# Design review: a minibinder for a bacterial serine/threonine protein kinase

The starting design was a 66-residue minibinder, modelled along the edge of a β-sheet in its target, a bacterial serine/threonine protein kinase or possibly one domain of it.

Target sequence: MKRIKEACICQTLHFMLKEDVGHDYAVRVVRDEIKKYKESLENSKTKYKILEETEQADGSVIIKIKKQYNTAPVGSYLD

Starting design: SDDDDDDSNIKIEEPIKAIIKLEDDDGGGIKDIEIELPKDKFKNLKQAKKAIKKLEKIIDKYEKEN

Here is the predicted structure of the unmutated complex.
Amino acid sequence: MKRIKEACICQTLHFMLKEDVGHDYAVRVVRDEIKKYKESLENSKTKYKILEETEQADGSVIIKIKKQYNTAPVGSYLD
Amino acid sequence: SDDDDDDSNIKIEEPIKAIIKLEDDDGGGIKDIEIELPKDKFKNLKQAKKAIKKLEKIIDKYEKEN
Repeated sequence: MKRIKEACICQTLHFMLKEDVGHDYAVRVVRDEIKKYKESLENSKTKYKILEETEQADGSVIIKIKKQYNTAPVGSYLD
Repeated sequence: SDDDDDDSNIKIEEPIKAIIKLEDDDGGGIKDIEIELPKDKFKNLKQAKKAIKKLEKIIDKYEKEN
């Protein structure tokens, strides 16, 4: 039987604009949502590294992230 | 209800990948593997979190095949 020694999760998240509000406000909401997402990782003590954080032409943002799987050690995967 | 808020503006754009280092019980072998979690089952962050928690079952299946 093999056991997990080290692990990480790779995700691509698209923080999209709200549709029923003004554009400037929608962009500020995106920035706030990203900040809250990063804070939730910090609060849960989840180790992570942002690989990409790219604003799209419409003002939405795509984030590529590596993060800790549960409590498994991350080793060098976040390098 | 507050708990079932699927109205989030966050979408999963690509398959979720798990990158894993496995070690044999006796410590003799180390193997690096990459597992993709099916994209079509993770339309939002809530579903993605559930799938990641089931990762151990996916790893067990992979180990039995190898």

The binder's first two strands and adjoining residues, from Asn9 to Asp25, formed backbone hydrogen bonds with the target between Met16 and Met1. Binder Ile10 lay against target Leu13 and Phe15. The binder's second helix brought Ile52 and Leu55 to target Tyr69, and Ile59 to target Ile4.

Nothing was measured in a laboratory: all structures and outcomes here were computed. Each mutant was built from the working design, the best one up to that point, and compared with it.

## D25W

After D25W, the predicted affinity was about the same, and the change was not kept. In the loop after the binder's second strand, tryptophan preserved the backbone hydrogen bond and contact with target Met1 and also reached target Arg3. Binder Asp24 lost its packing against target Lys2. A position held through its backbone can plausibly tolerate a very different side chain.

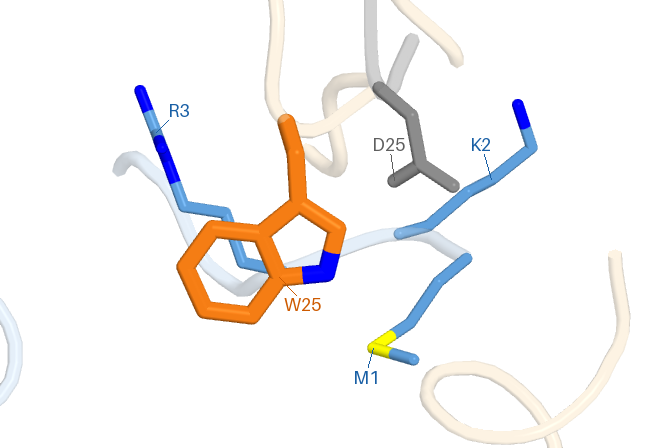
D25W beside target Met1, Lys2 and Arg3, with the old side chain in gray, the new one in orange and target residues in blue. Here and below, any dashes link polar atoms that lie close in one sampled model; the discussion ignores those that don't recur across predictions.

## I16L and L22R

On this prediction, I16L with L22R would weaken binding, so both were dropped. In the binder's second strand, Ile16 had touched target Gln11, and Leu22 target Lys2 and Ile4. The mutant could not be placed reliably, leaving no new contacts to interpret. Arginine may have been repelled by the basic start of the target chain, but neither change was isolated.

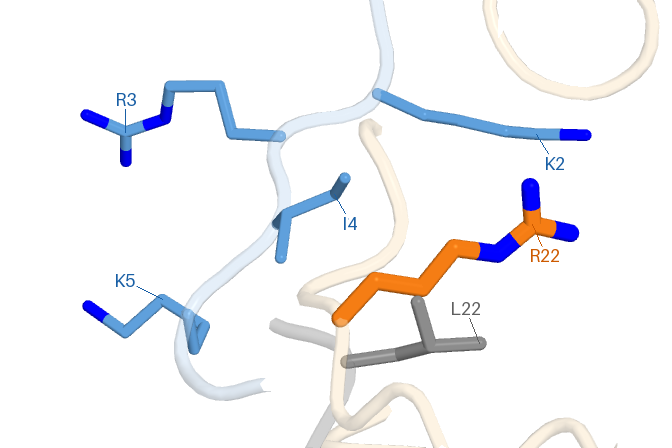
L22R with target Lys2, Arg3, Ile4 and Lys5.

## I20R and I52V

The I20R and I52V substitutions reduced predicted affinity and were discarded. Binder Ile20, in the second strand, had rested against target Ile4, and Ile52, in the second helix, against target Tyr69. Again the binding position was uncertain. Either a charge on a nonpolar patch or a shorter helix side chain could have been responsible.

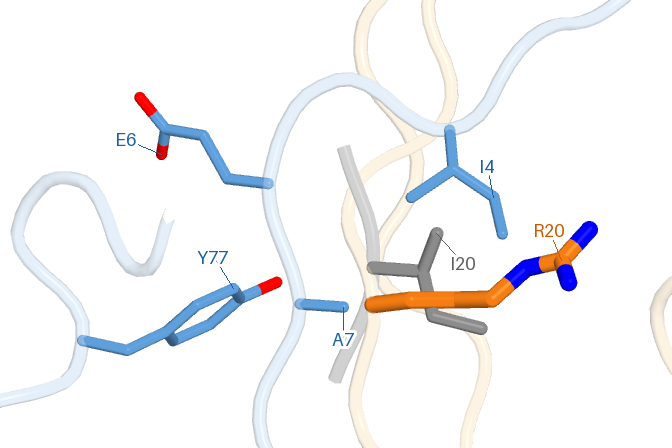
I20R with target Ile4, Glu6, Ala7 and Tyr77.

## I19V and I52M

The binder bearing I19V and I52M was predicted to engage the target about as tightly as the working design, which stayed in place. In the second strand, binder Val19 kept the backbone bond to target Cys8 and contact with Cys8 and Tyr77, but fell short of Cys10. Binder Met52 exchanged target Tyr69 for Ile9. Binder Ile20, Ile30 and Glu63 gained contacts, while Glu23 lost its salt bridge to target Lys5. These gains and losses may have balanced.

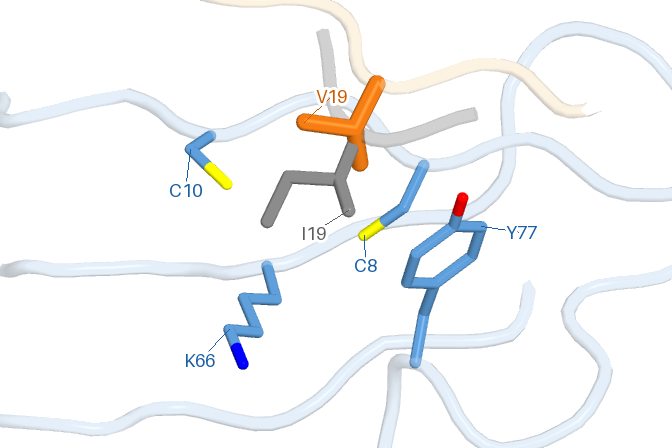
I19V with target Cys8, Cys10, Lys66 and Tyr77.

## I19K and E56P

After I19K and E56P, the predicted affinity was higher, and this mutant became the working design. Binder Lys19 retained isoleucine's backbone bond to target Cys8 and its contacts with Cys8, Cys10 and Tyr77, as lysine's long hydrocarbon stem allows. Its charge, however, sat near target Lys66. In the second helix, binder Pro56 only grazed target Tyr69, as glutamate had. The contacts did not explain the gain, and neither change could be credited alone.

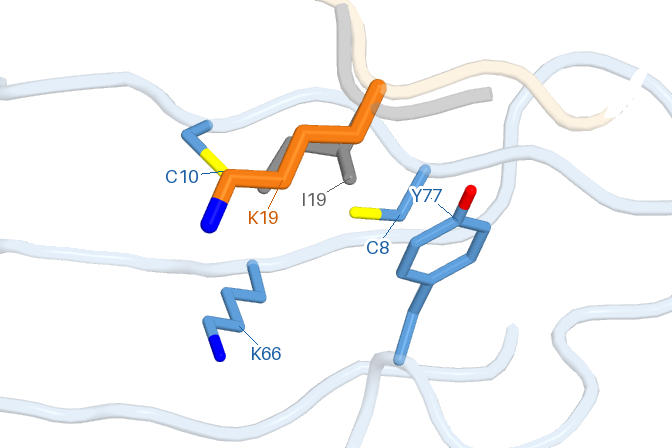
I19K with target Cys8, Cys10, Lys66 and Tyr77.

## L22W

On this prediction, L22W would make binding weaker, and it was set aside. Leucine had touched target Lys2 and Ile4, whereas tryptophan touched only Lys2. Binder Asp24 lost target Lys2, and binder Asp25 lost its backbone bond to target Met1. The bulky ring probably disturbed the end of the strand pairing, which new contacts with target Tyr77 and Tyr69 did not offset.

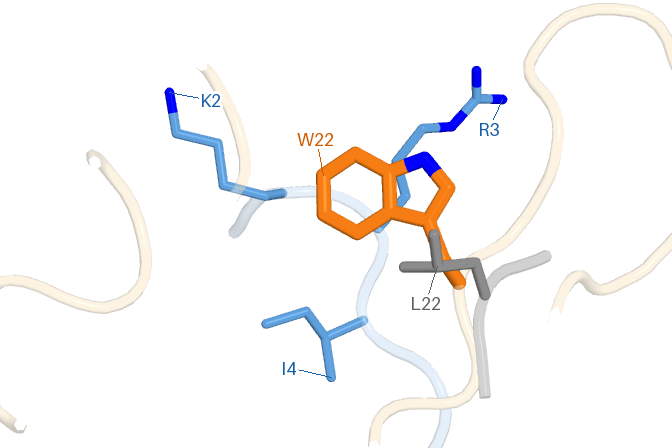
L22W with target Lys2, Arg3 and Ile4.

## S8E and L22E

The S8E and L22E substitutions enhanced predicted affinity, and both were carried forward. Position 8, in the binder's first helix, had no persistent target contact before or after. Binder Glu22 kept target Lys2 and gave up Ile4, as tryptophan had, so losing that contact was not necessarily costly.

Binder Asp3 and Asp6 formed salt bridges with target Lys36, although Asp6 also approached target Glu33 and binder Asn9 lost its backbone pairing with target Met16. Added negative charge may have suited the target's basic patches, but the two changes were not separated.

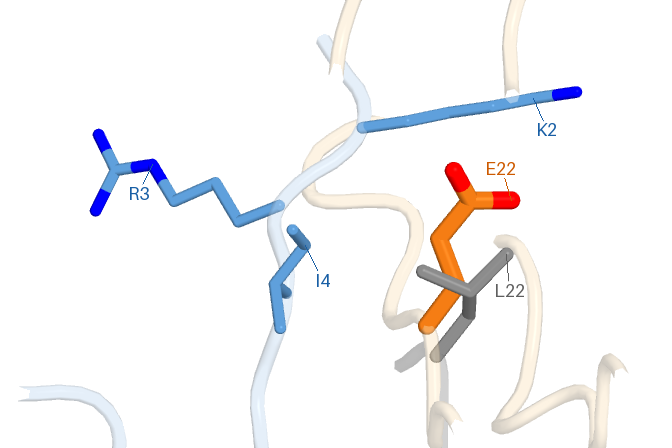
L22E with target Lys2, Arg3 and Ile4.

## I30D

The binder bearing I30D was predicted to engage the target less tightly than the working design and was not retained. In the third strand, aspartate kept isoleucine's contact with target Lys5 and added a salt bridge, while the distant bridges to target Lys36 disappeared. Aspartate favors β-strands much less than isoleucine does, so the new ion pair may have come at the expense of the binder's sheet.

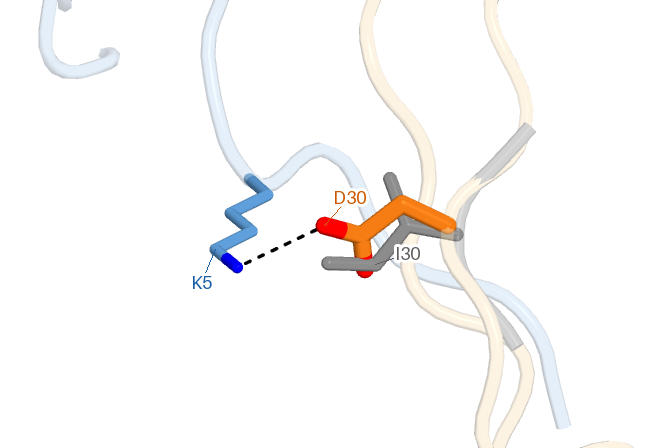
I30D with target Lys5.

## D24E and E63Q

After D24E and E63Q, the predicted affinity was lower, and neither was kept. At the end of the second strand, binder Glu24 touched target Lys2 as aspartate had. In the second helix, binder Glu63 had by now formed a salt bridge with that lysine, which neutral glutamine merely brushed. Losing this charge pair was a plausible cause, though binder Asp3 also lost target Lys36 and binder Ile52 lost target Ile9.

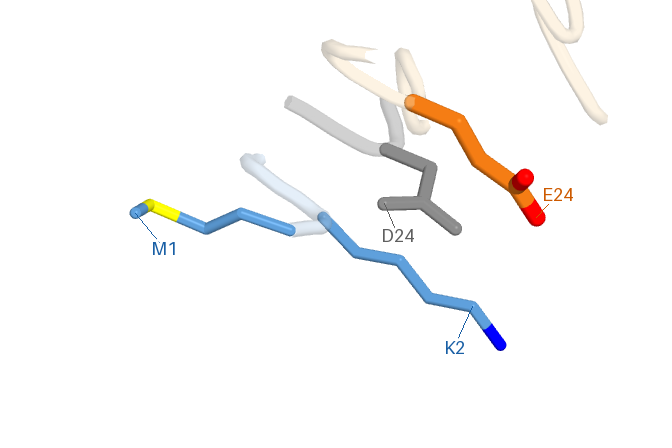
D24E with target Met1 and Lys2.

## A18I

On this prediction, A18I would make binding stronger, and it joined the working design. Like alanine, binder Ile18 had only marginal contact with target Cys8 and Ile9, so new packing did not explain the gain. A β-branched residue may instead have steadied the second strand for pairing. The salt bridges to target Lys36 disappeared here too, suggesting that they were dispensable, and binder Lys19 lost its side-chain contact with target Cys8.

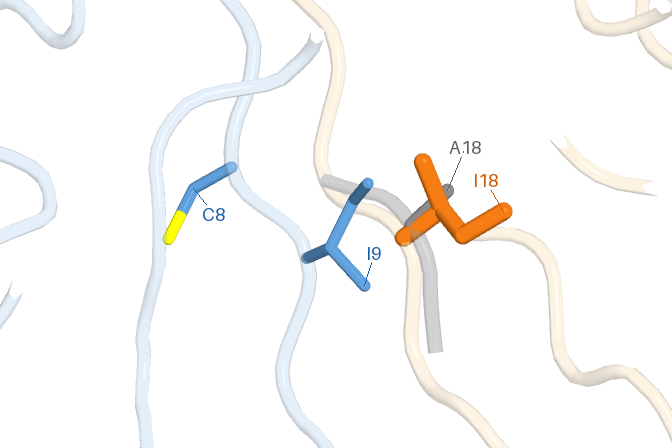
A18I with target Cys8 and Ile9.

## K19S and I52D

The K19S and I52D substitutions reduced predicted affinity and were dropped. Binder Ser19 kept lysine's backbone bond to target Cys8 and contact with Tyr77. Binder Ile52 had lain against target Ile9 and Tyr69, but aspartate offered only a hydrogen bond involving the backbone at the Tyr69 contact. The lost nonpolar packing seemed the likelier cause, and new salt bridges to target Lys36 and Lys5 did not compensate.

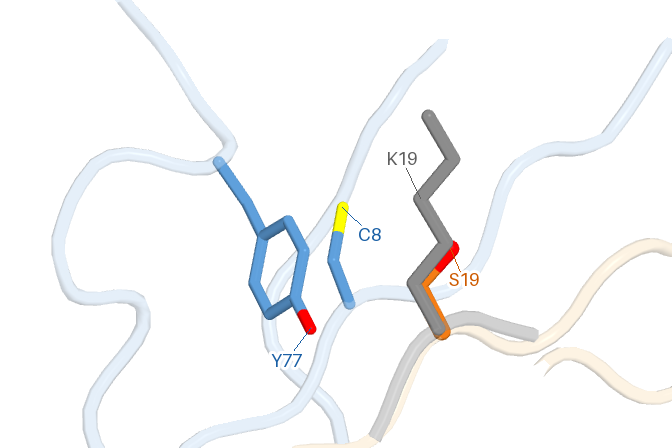
K19S with target Cys8 and Tyr77.

## N9D and I52D

The binder bearing N9D and I52D was predicted to engage the target far less tightly than the working design, and it was discarded. In the first helix, binder Asn9 had regained its hydrogen bonds to the backbone of target Met16; aspartate traded them for a salt bridge with target Lys18. Binder Asp52 left target Ile9 and Tyr69 for a bridge with Lys67, and binder Glu63 lost its bridge to target Lys2. The new ion pairs were apparently poor replacements for backbone bonding and nonpolar contact.

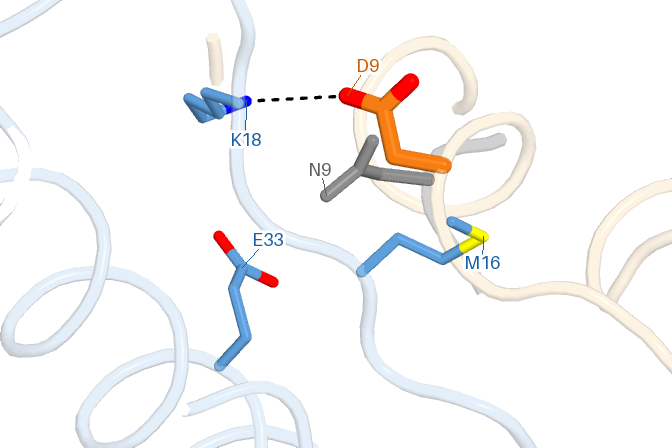
N9D with target Met16, Lys18 and Glu33.

## E14K and I52S

After E14K and I52S, the predicted affinity was much lower, so the working design stood. In the loop between the binder's first two strands, Lys14 still touched target Thr12 but lost glutamate's hydrogen bond to it and brought a like charge near target Lys64. Binder Ser52 held no lasting target contact, and further along the helix Ile59 and Glu63 lost target Ile4 and Lys2, respectively. Repulsion and a loosened helix could both have contributed.

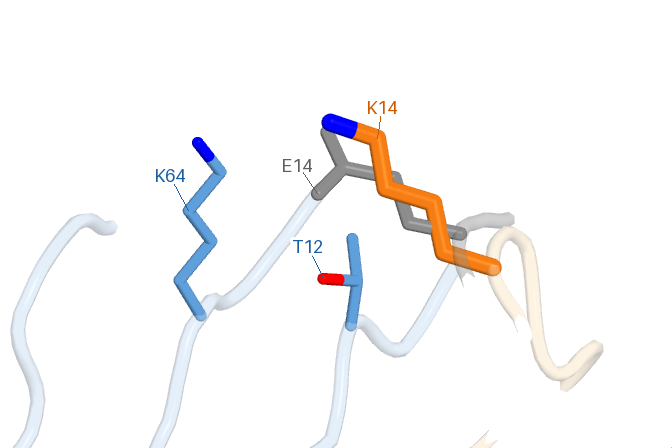
E14K with target Thr12 and Lys64.

## I12M and E22D

On this prediction, I12M with E22D would weaken binding, and the pair was not kept. In the first strand, binder Met12 settled against target Leu13, which isoleucine had only skimmed. Binder Asp22 kept target Lys2 and added a hydrogen bond to the backbone of target Arg3. However, binder Glu14 lost its hydrogen bond to target Thr12, and binder Asp24 and Asp25 lost the same contacts as with L22W. The shorter acid may have distorted the strand's end, though I12M could share the cost.

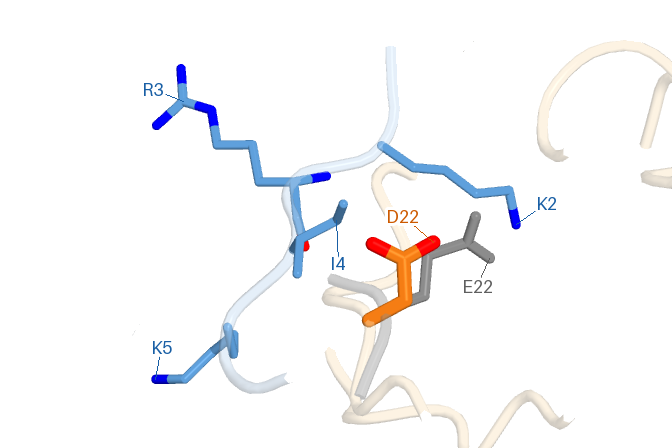
E22D with target Lys2, Arg3, Ile4 and Lys5.

## L55I

The L55I substitution sharply reduced predicted affinity and was discarded. From the second helix, binder Leu55 had spanned target Ile4 and Tyr69, whereas isoleucine reached only Tyr69. Binder Leu45 also lost target Tyr37. Since the two side chains are isomers, shape was the likely cause: branching next to the backbone suits a helix less well and may have shifted this one.

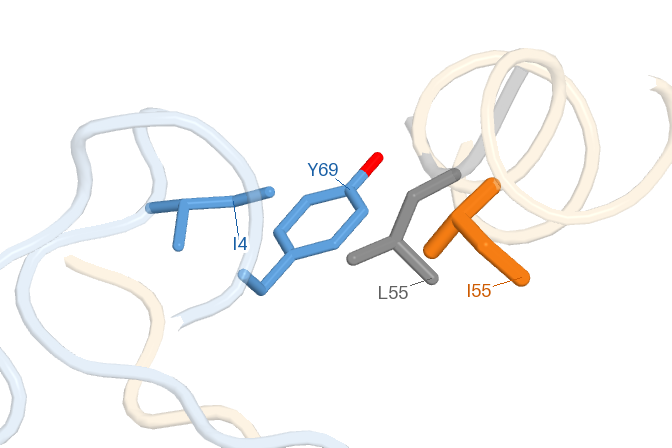
L55I with target Ile4 and Tyr69.

## L55V

The binder bearing L55V was predicted to engage the target much less tightly than the working design and was also dropped. Valine likewise kept target Tyr69 but missed Ile4, and binder Leu45 and Ile59 lost target Tyr37 and Ile4, respectively. New contacts from binder Ile16 and Ile18 to target Ile9 did not make up the difference. Both β-branched replacements thus pointed to a need for leucine's shape and reach.

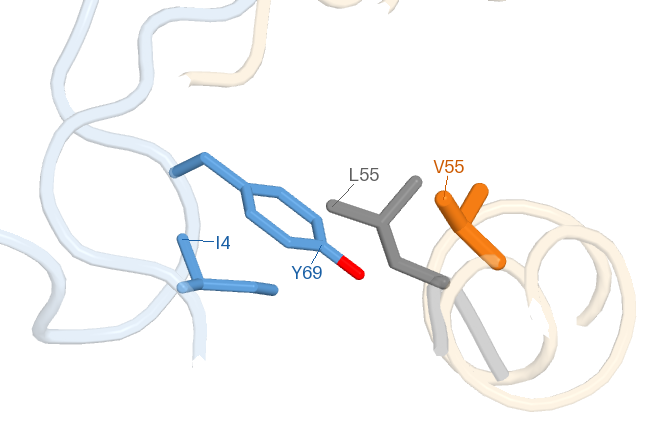
L55V with target Ile4 and Tyr69.

## I10F and K19R

After I10F and K19R, the predicted affinity was far lower, and neither was retained. In the first strand, binder Ile10 had fitted against target Leu13 and Phe15, while binder Lys19 had paired with target Cys8 and touched Tyr77. The mutant had no dependable modelled position. Crowding by phenylalanine was a reasonable suspicion, as position 19 had accommodated several side chains, but arginine could not be excluded.

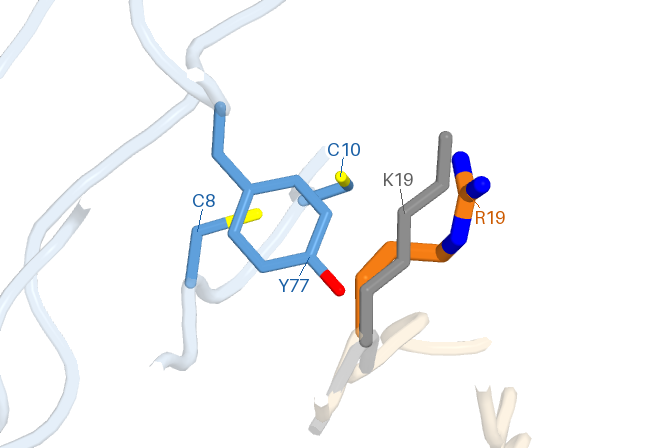
K19R with target Cys8, Cys10 and Tyr77.

## K21N and K53W

On this prediction, K21N with K53W would make binding much weaker, and both were dropped. In the second strand, binder Asn21 kept lysine's backbone bonds to target Lys5 and Glu6 and its Glu6 contact, and added a backbone hydrogen bond with target Tyr77. In the second helix, binder Lys53 had grazed target Tyr69, while tryptophan found no stable partner. Binder Ile30 lost target Lys5. These modest differences did not account for so large a drop.

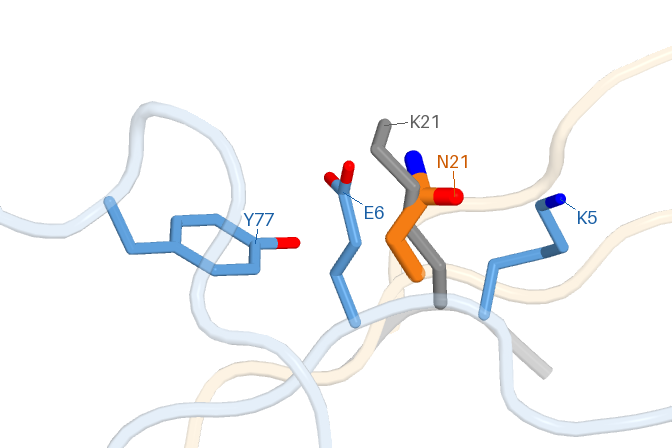
K21N with target Lys5, Glu6 and Tyr77.

## The final design

The best design overall carried S8E, A18I, I19K, L22E and E56P. It had a confidently modelled interface and was predicted to bind far better than the starting design.

Final design: SDDDDDDENIKIEEPIKIKIKEEDDDGGGIKDIEIELPKDKFKNLKQAKKAIKKLPKIIDKYEKEN

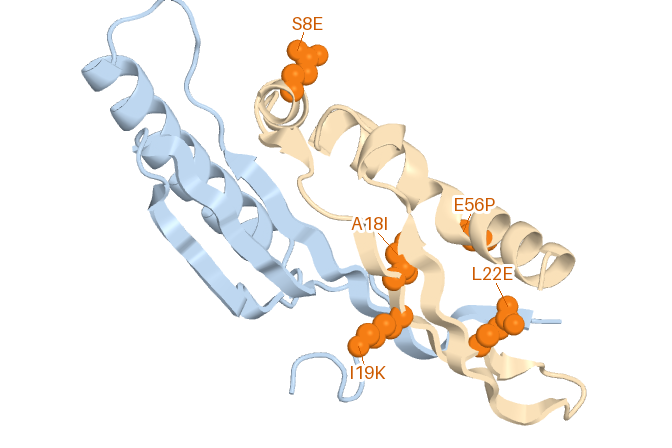
The whole final complex, with the target in pale blue, the binder in pale orange and side chains that differ from the start as orange spheres.

## What this target wants from a binder

The predictions favored continuous backbone pairing along the target's edge from Met1 to Met16, carried by binder positions 9, 11, 13, 17, 19, 21, 23 and 25. Some of these tolerated varied side chains, including tryptophan at 25. Isoleucine was preferred over alanine at binder position 18 and over aspartate at 30, probably for its strand-forming character.

They also favored nonpolar cover for target Ile4, Ile9 and Tyr69, supplied by binder Ile20, Ile52, Leu55 and Ile59. Leucine at 55 had the clearest support. Position 52 appeared to need a sizeable nonpolar side chain, though it was only ever changed alongside another. Binder Ile10, against target Leu13 and Phe15, and Asn9 and Glu14, hydrogen-bonded to target Met16 and Thr12, are best preserved on similarly indirect evidence.

Near target Lys2 and Arg3, the best design placed acids: binder Glu22, Glu23, Asp24, Asp25 and Glu63. The predictions argued against tryptophan at 22 and β-branching at 55, and less directly against arginine or aspartate at 22, a neutral residue at 63 and a positive charge at 14. They gave no support to buying a salt bridge at the cost of backbone pairing or nonpolar packing.